# Supplementary Note: Stepwise Mutation of a Nanobody against a Reductase from *Lentilactobacillus senioris*

The target is a reductase from *Lentilactobacillus senioris*; the sequence shown may be one domain of it. Residues are numbered sequentially along each chain.

Target sequence: MLYQYRKDYEKVTMGLLSLIDSLDNMDLVEQQLNWYVENDDHHLWLYRDPNNNWTGLVGTEERQGQLLIHQIICTPGEHKQNTYNQMLNELNEAYPKLKIVASLANRRICLEWENQLRE

Starting nanobody design: EVQLVESGGGLVQPGGSLRLSCAASGGFSEKDLVGWFRQAPGKEREFVAAILGIFGITAYADSVKGRFTISADNSKNTAYLQMNSLKPEDTAVYYCAKISTSNRRDWGQGTLVTVSS

All structures and outcomes here are computed, not measured: a scoring model estimates the binding effects from interfaces that are themselves model-generated.

## 1. L52F

The first mutant carries L52F in CDR2 of the starting design, and it is predicted to destabilize the complex. In the starting design, the binder's L52 rests against G15, a glycine on a target helix. The model finds no reliable placement for F52, so its contacts cannot be read. A plausible reason is size: phenylalanine's ring is bulkier than leucine's side chain and may not fit as well here. The starting design remains the best design so far.

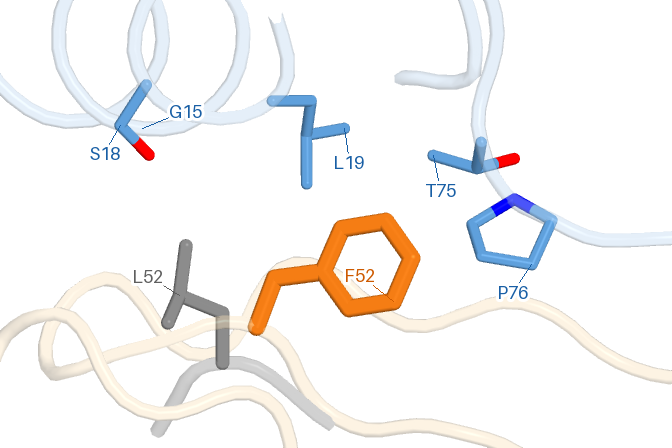
L52F laid onto the earlier design's pose, with the old side chain in gray, the new one in orange and target residues G15, S18, L19, T75 and P76 in blue. Throughout, dashed lines are the polar contacts of just the one model drawn; the text counts only contacts that most of the models share.

## 2. T101Y

Mutation T101Y, in CDR3, is also predicted to destabilize the complex relative to the starting design, which stays in place. The binder's T101 makes only slight contact with the target's S18, D21 and D24, a polar patch where a helix runs into a loop. Y101 has no dependable modelled position. Tyrosine is much larger than threonine, and the space beside this patch may be too tight for it.

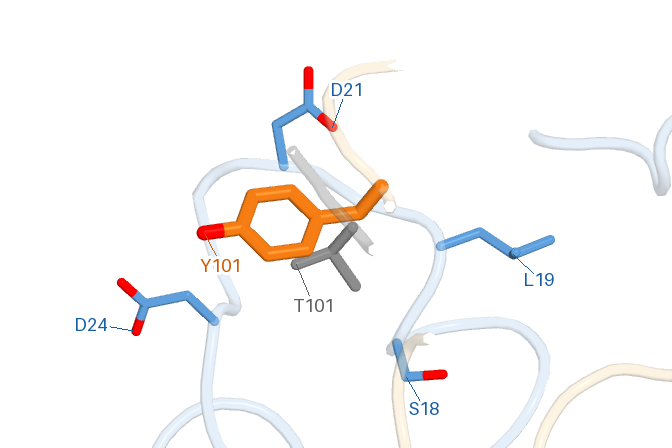
T101Y beside target residues S18, L19, D21 and D24.

## 3. I57Y

With I57Y in CDR2, the complex is again predicted to be destabilized, and the mutation is not kept. The binder's I57 packs against V12, G15 and L16 on a target helix, a largely hydrophobic surface. The pose of Y57 is too uncertain to show which of these contacts survive. Tyrosine brings both extra bulk and a polar hydroxyl, and either could suit this surface less well than isoleucine's purely hydrophobic side chain.

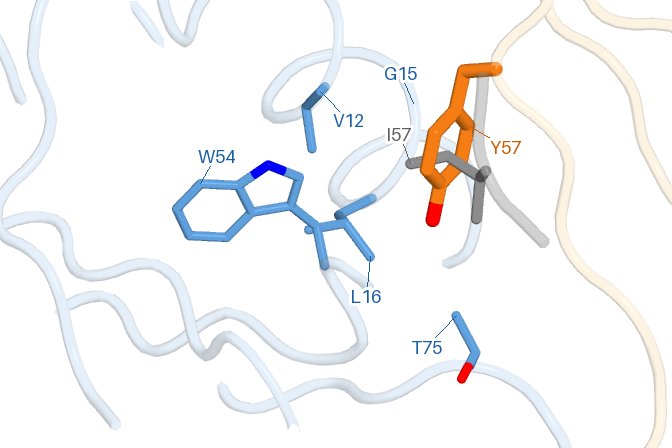
I57Y beside target residues V12, G15, L16, W54 and T75.

## 4. A59V

A59V, near the end of CDR2, yields a mutant predicted to destabilize the complex, so the starting design is retained. The binder's A59 is a small side chain lying against the target's loop residue P76. V59 cannot be placed with confidence. Valine is just as nonpolar as alanine but larger, which suggests that room, rather than polarity, is the limit at this position.

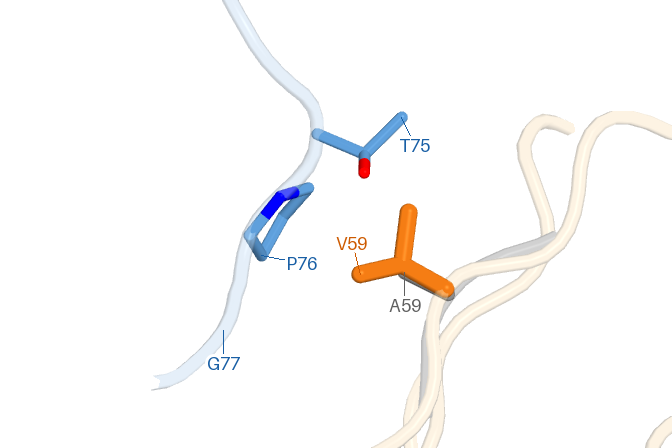
A59V laid onto the earlier design's pose, beside target residues T75, P76 and G77.

## 5. L52F + F55W

This mutant combines two CDR2 mutations, L52F and F55W, and the pair is predicted to destabilize the complex; neither is carried forward. In the starting design, the binder's L52 touches the target's G15, while F55 packs against K11, M14, G15 and M26. Neither new side chain has a trustworthy pose. Both replacements are larger than the originals, so crowding is a reasonable guess. L52F is already unfavorable alone, but this result does not show what F55W adds.

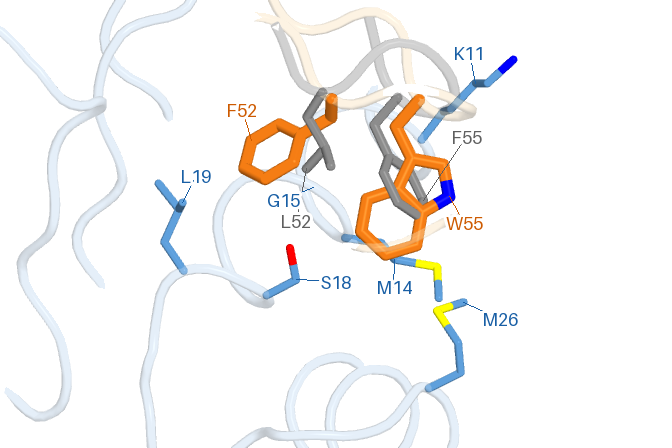
L52F and F55W beside target residues K11, M14, G15, S18, L19 and M26.

## 6. I54V + A59V

I54V joins A59V, both in CDR2, and the double mutant is predicted to destabilize the complex compared with the starting design, which is still the best design so far. The binder's I54 only grazes the target's K11, whereas A59 packs against P76. Both new side chains are modelled too loosely to interpret. A59V is unfavorable by itself, and its extra bulk may matter here too; the contribution of I54V remains unresolved.

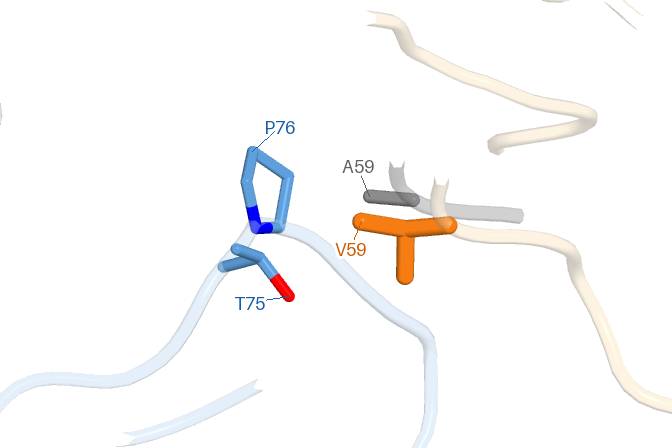
The A59V part of the double mutant, beside target residues T75 and P76.

## 7. F55W

Tested alone in CDR2, F55W is predicted to destabilize the complex, and the binder keeps F55. That phenylalanine packs against the target's K11, M14, G15 and M26, making it a broad contact across the helical surface. The model gives no clear position for W55. Tryptophan remains aromatic but is larger, so the site may already be well filled by phenylalanine's single ring.

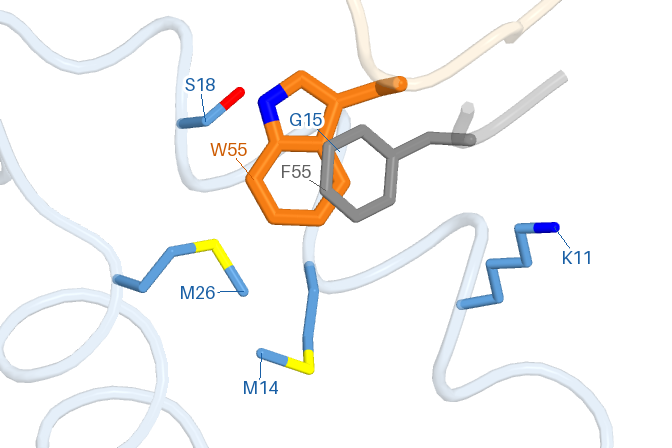
F55W beside target residues K11, M14, G15, S18 and M26.

## 8. A59T

The A59T mutant, altered in CDR2, is predicted to bind less stably than the starting design, and the mutation is dropped. The binder's A59 packs against the target's P76, and no reliable contacts can be assigned to T59. Threonine is larger than alanine and adds a polar hydroxyl. As with A59V, the added size may be what the site tolerates poorly.

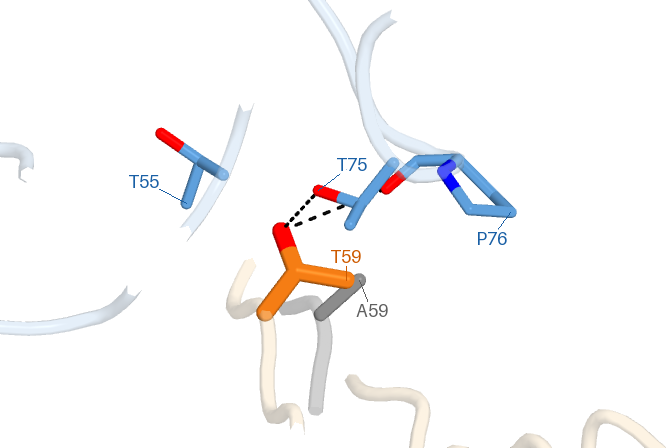
A59T beside target residues T55, T75 and P76.

## 9. L33Y + I54L

Here L33Y in CDR1 is paired with I54L in CDR2, and together they are predicted to destabilize the complex. Both are set aside. The binder's L33 packs against the target's P76, and I54 makes a marginal contact with K11. Neither Y33 nor L54 settles into a credible pose. Tyrosine's added bulk and hydroxyl may disturb the contact with P76, but the two mutations are not separated, so the loss cannot be assigned to either.

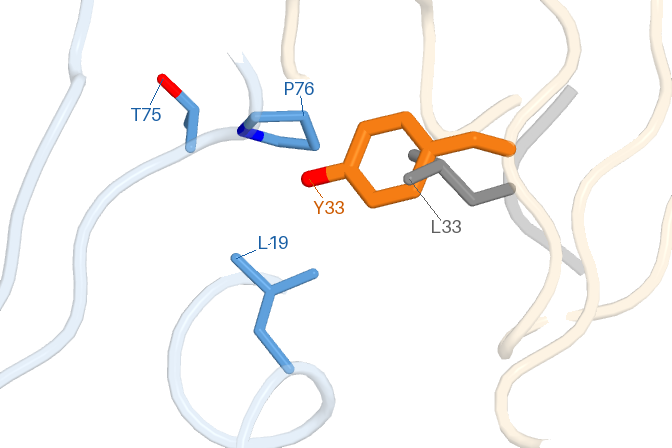
The L33Y part of the double mutant, beside target residues L19, T75 and P76.

## 10. L52M

L52M, a conservative CDR2 mutation, is nonetheless predicted to destabilize the complex, leaving the starting design as the reference. The binder's L52 packs against the target's G15; the placement of M52 is unclear. Methionine is hydrophobic too, but its chain is longer and more flexible than leucine's. Hydrophobic character alone therefore seems insufficient at this position, and shape may count as well.

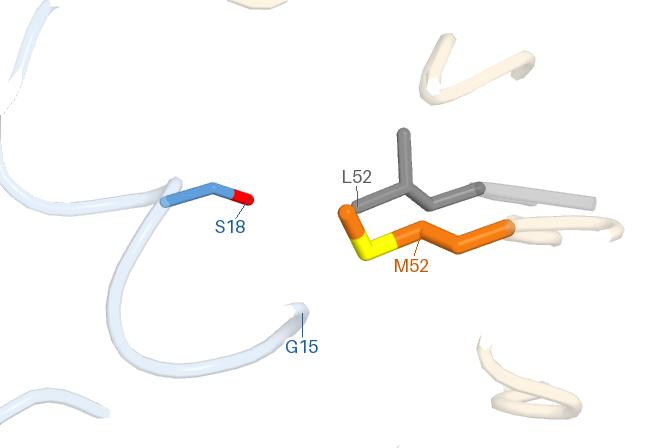
L52M beside target residues G15 and S18.

## 11. E30W + T58I

The double mutant E30W + T58I, with one mutation in CDR1 and one in CDR2, is predicted to stabilize the complex and becomes the best design so far. The binder's E30 scarcely meets the target's M26, but W30 packs against S18, N25, M26 and V29. At position 58, light contact with N53 and T75 becomes light contact with N53 and T55. Nearby, the K31 side chain gains an H-bond to the backbone of I20 and L33 reaches L19, while K31 stops packing on N25 and M26, and A59 leaves P76. The large aromatic side chain of W30 offers a likely reason for the gain, though the two mutations are not tested apart.

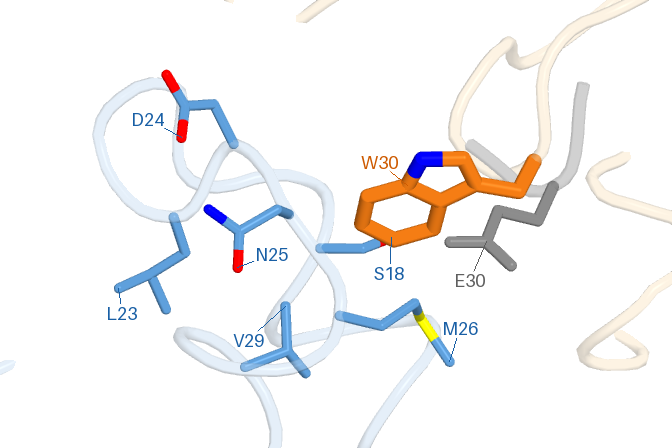
E30W beside target residues S18, L23, D24, N25, M26 and V29.

## 12. F55M

Made on the design with W30 and I58, the CDR2 mutation F55M is predicted to destabilize the complex by a large margin, and it is rejected. The binder's F55 still packs against the target's K11, M14, G15 and M26. M55 has no well-defined pose. Methionine is hydrophobic but lacks an aromatic ring, which may be an important part of what F55 brings to this surface.

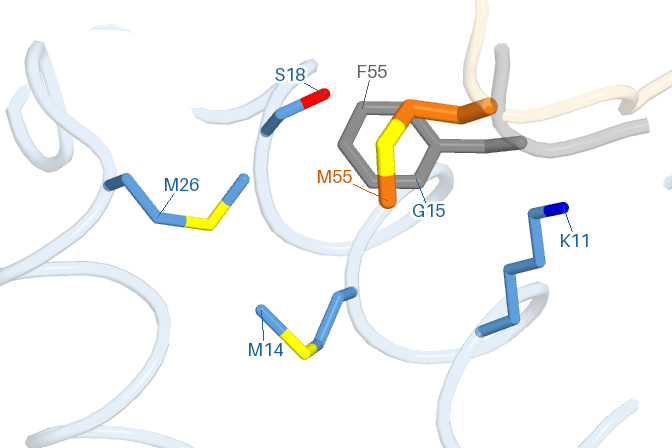
F55M beside target residues K11, M14, G15, S18 and M26.

## 13. F55Y

F55Y is predicted to destabilize the complex as well, so F55 stays. This time the new side chain is placed clearly: Y55 keeps the packing against the target's K11, M14 and G15 but loses M26. The aromatic ring is retained, and the change amounts to one added hydroxyl. That polar group may be poorly suited to a spot lined partly by methionines.

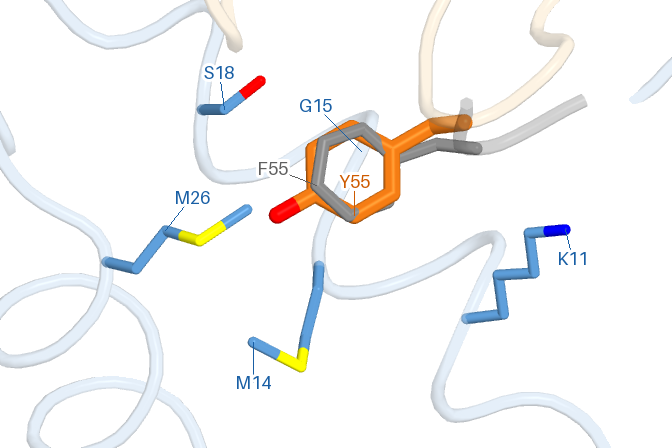
F55Y beside target residues K11, M14, G15, S18 and M26.

## 14. L33F

In CDR1, L33F is predicted to stabilize the complex, and the mutant becomes the best design so far. The binder's L33 packs against the target's L19 and P76; F33 holds both and adds T75. The broader, fully nonpolar ring probably covers more of this surface than leucine does. The earlier L33Y mutant, by contrast, has a hydroxyl, a second mutation and a different background, so the two results are not a direct comparison.

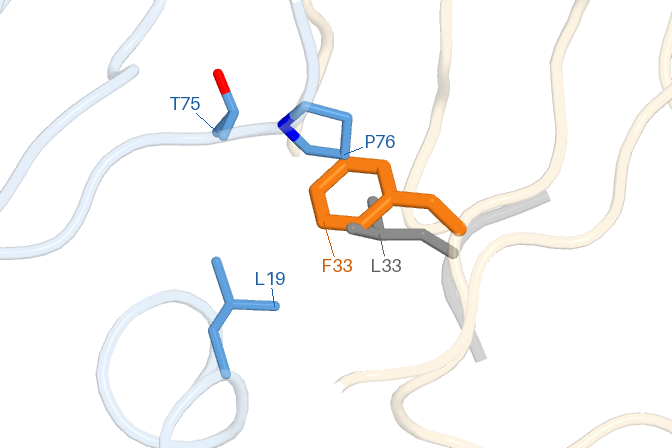
L33F beside target residues L19, T75 and P76.

## 15. I57L

I57L in CDR2 gives another mutant predicted to stabilize the complex, and L57 is carried forward. Both the old and new side chains pack against the target's V12, G15 and L16. Elsewhere, the binder's L52 no longer packs on G15, and F55 loses K11. The listed contacts therefore do not explain the improvement. Leucine and isoleucine are equally hydrophobic in broad terms and differ in branching, so a subtler difference in fit is possible.

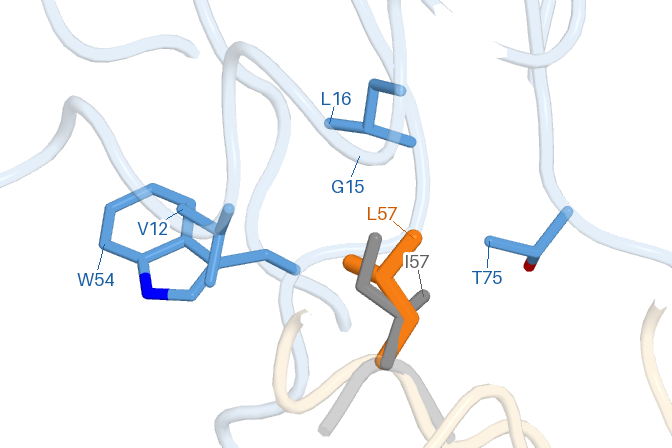
I57L beside target residues V12, G15, L16, W54 and T75.

## 16. L52D + L57F

Two CDR2 mutations, L52D and L57F, are made together, and the mutant is predicted to destabilize the complex strongly; the best design so far is unchanged. Before mutation, the binder's L52 only brushes the target's S18, while L57 packs against V12, G15 and L16. Neither D52 nor F57 has a firm modelled position. A negative charge at 52 and a bulkier ring at 57 could each be unfavorable beside this mostly hydrophobic helix face, but their shares cannot be separated.

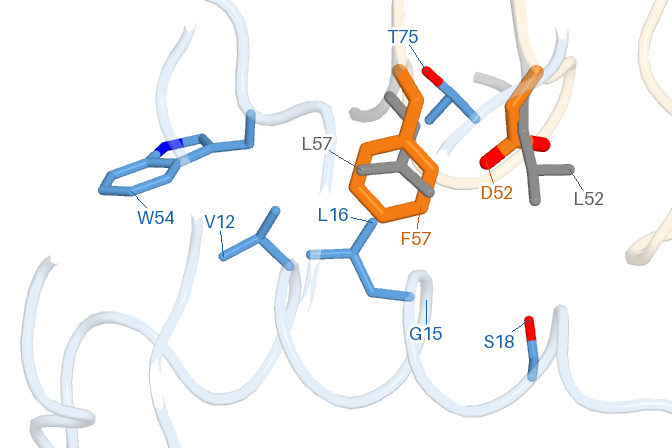
L52D and L57F beside target residues V12, G15, L16, S18, W54 and T75.

## The best design overall

The best design is the I57L mutant, which combines E30W, T58I, L33F and I57L. It is predicted to be far more stable in complex with the target than the starting design, and its modelled interface is confident.

Final design: EVQLVESGGGLVQPGGSLRLSCAASGGFSWKDFVGWFRQAPGKEREFVAAILGIFGLIAYADSVKGRFTISADNSKNTAYLQMNSLKPEDTAVYYCAKISTSNRRDWGQGTLVTVSS

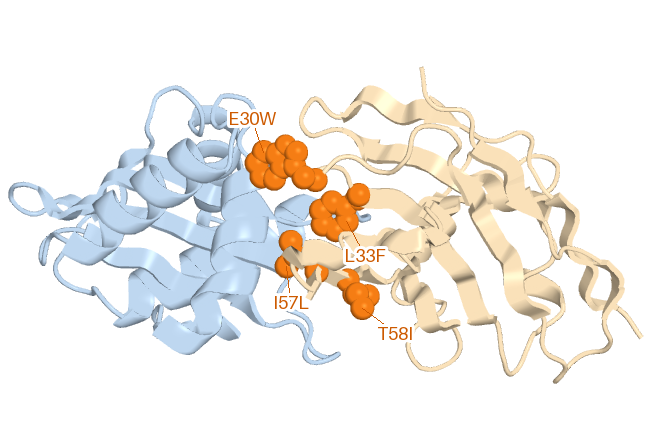
The whole final complex, with the target in pale blue, the binder in pale orange and the side chains that differ from the start as orange spheres.

## What this target wants from a binder

The predictions favor a mainly hydrophobic binder surface against the target's helices, with polar contacts at the neighboring loop. In CDR1, W30 covers S18, D24, N25, M26 and V29, and F33 packs against L19, T75 and P76. Large aromatic side chains look favorable at both positions, although W30 is tested only alongside I58. Between them, K31 matters for its side-chain H-bonds to the backbone of S18, I20 and L23.

In CDR2, position 55 favors phenylalanine: tryptophan, methionine and tyrosine all fare worse. Position 57 favors leucine over isoleucine, while tyrosine is unfavorable and phenylalanine fails in company with L52D. Leucine is the safest choice at 52, where phenylalanine and methionine lose and aspartate appears only in a losing pair. Position 59 should stay small, since valine and threonine are both unfavorable. I58 packs against N53, but its own benefit is unproven.

In CDR3, T101 packs on L19 and H-bonds to D21, and replacing it with tyrosine is unfavorable. I99 and the framework residue F47 add packing at P76, but neither is tested by mutation.

The main things to avoid are extra bulk at 52, 59 and 101, and loss of the plain phenylalanine ring at 55. Acidic side chains near the target's E78 also deserve caution, because like charges repel; E46 and D62 lie close to it in the starting design, though no mutant tests them.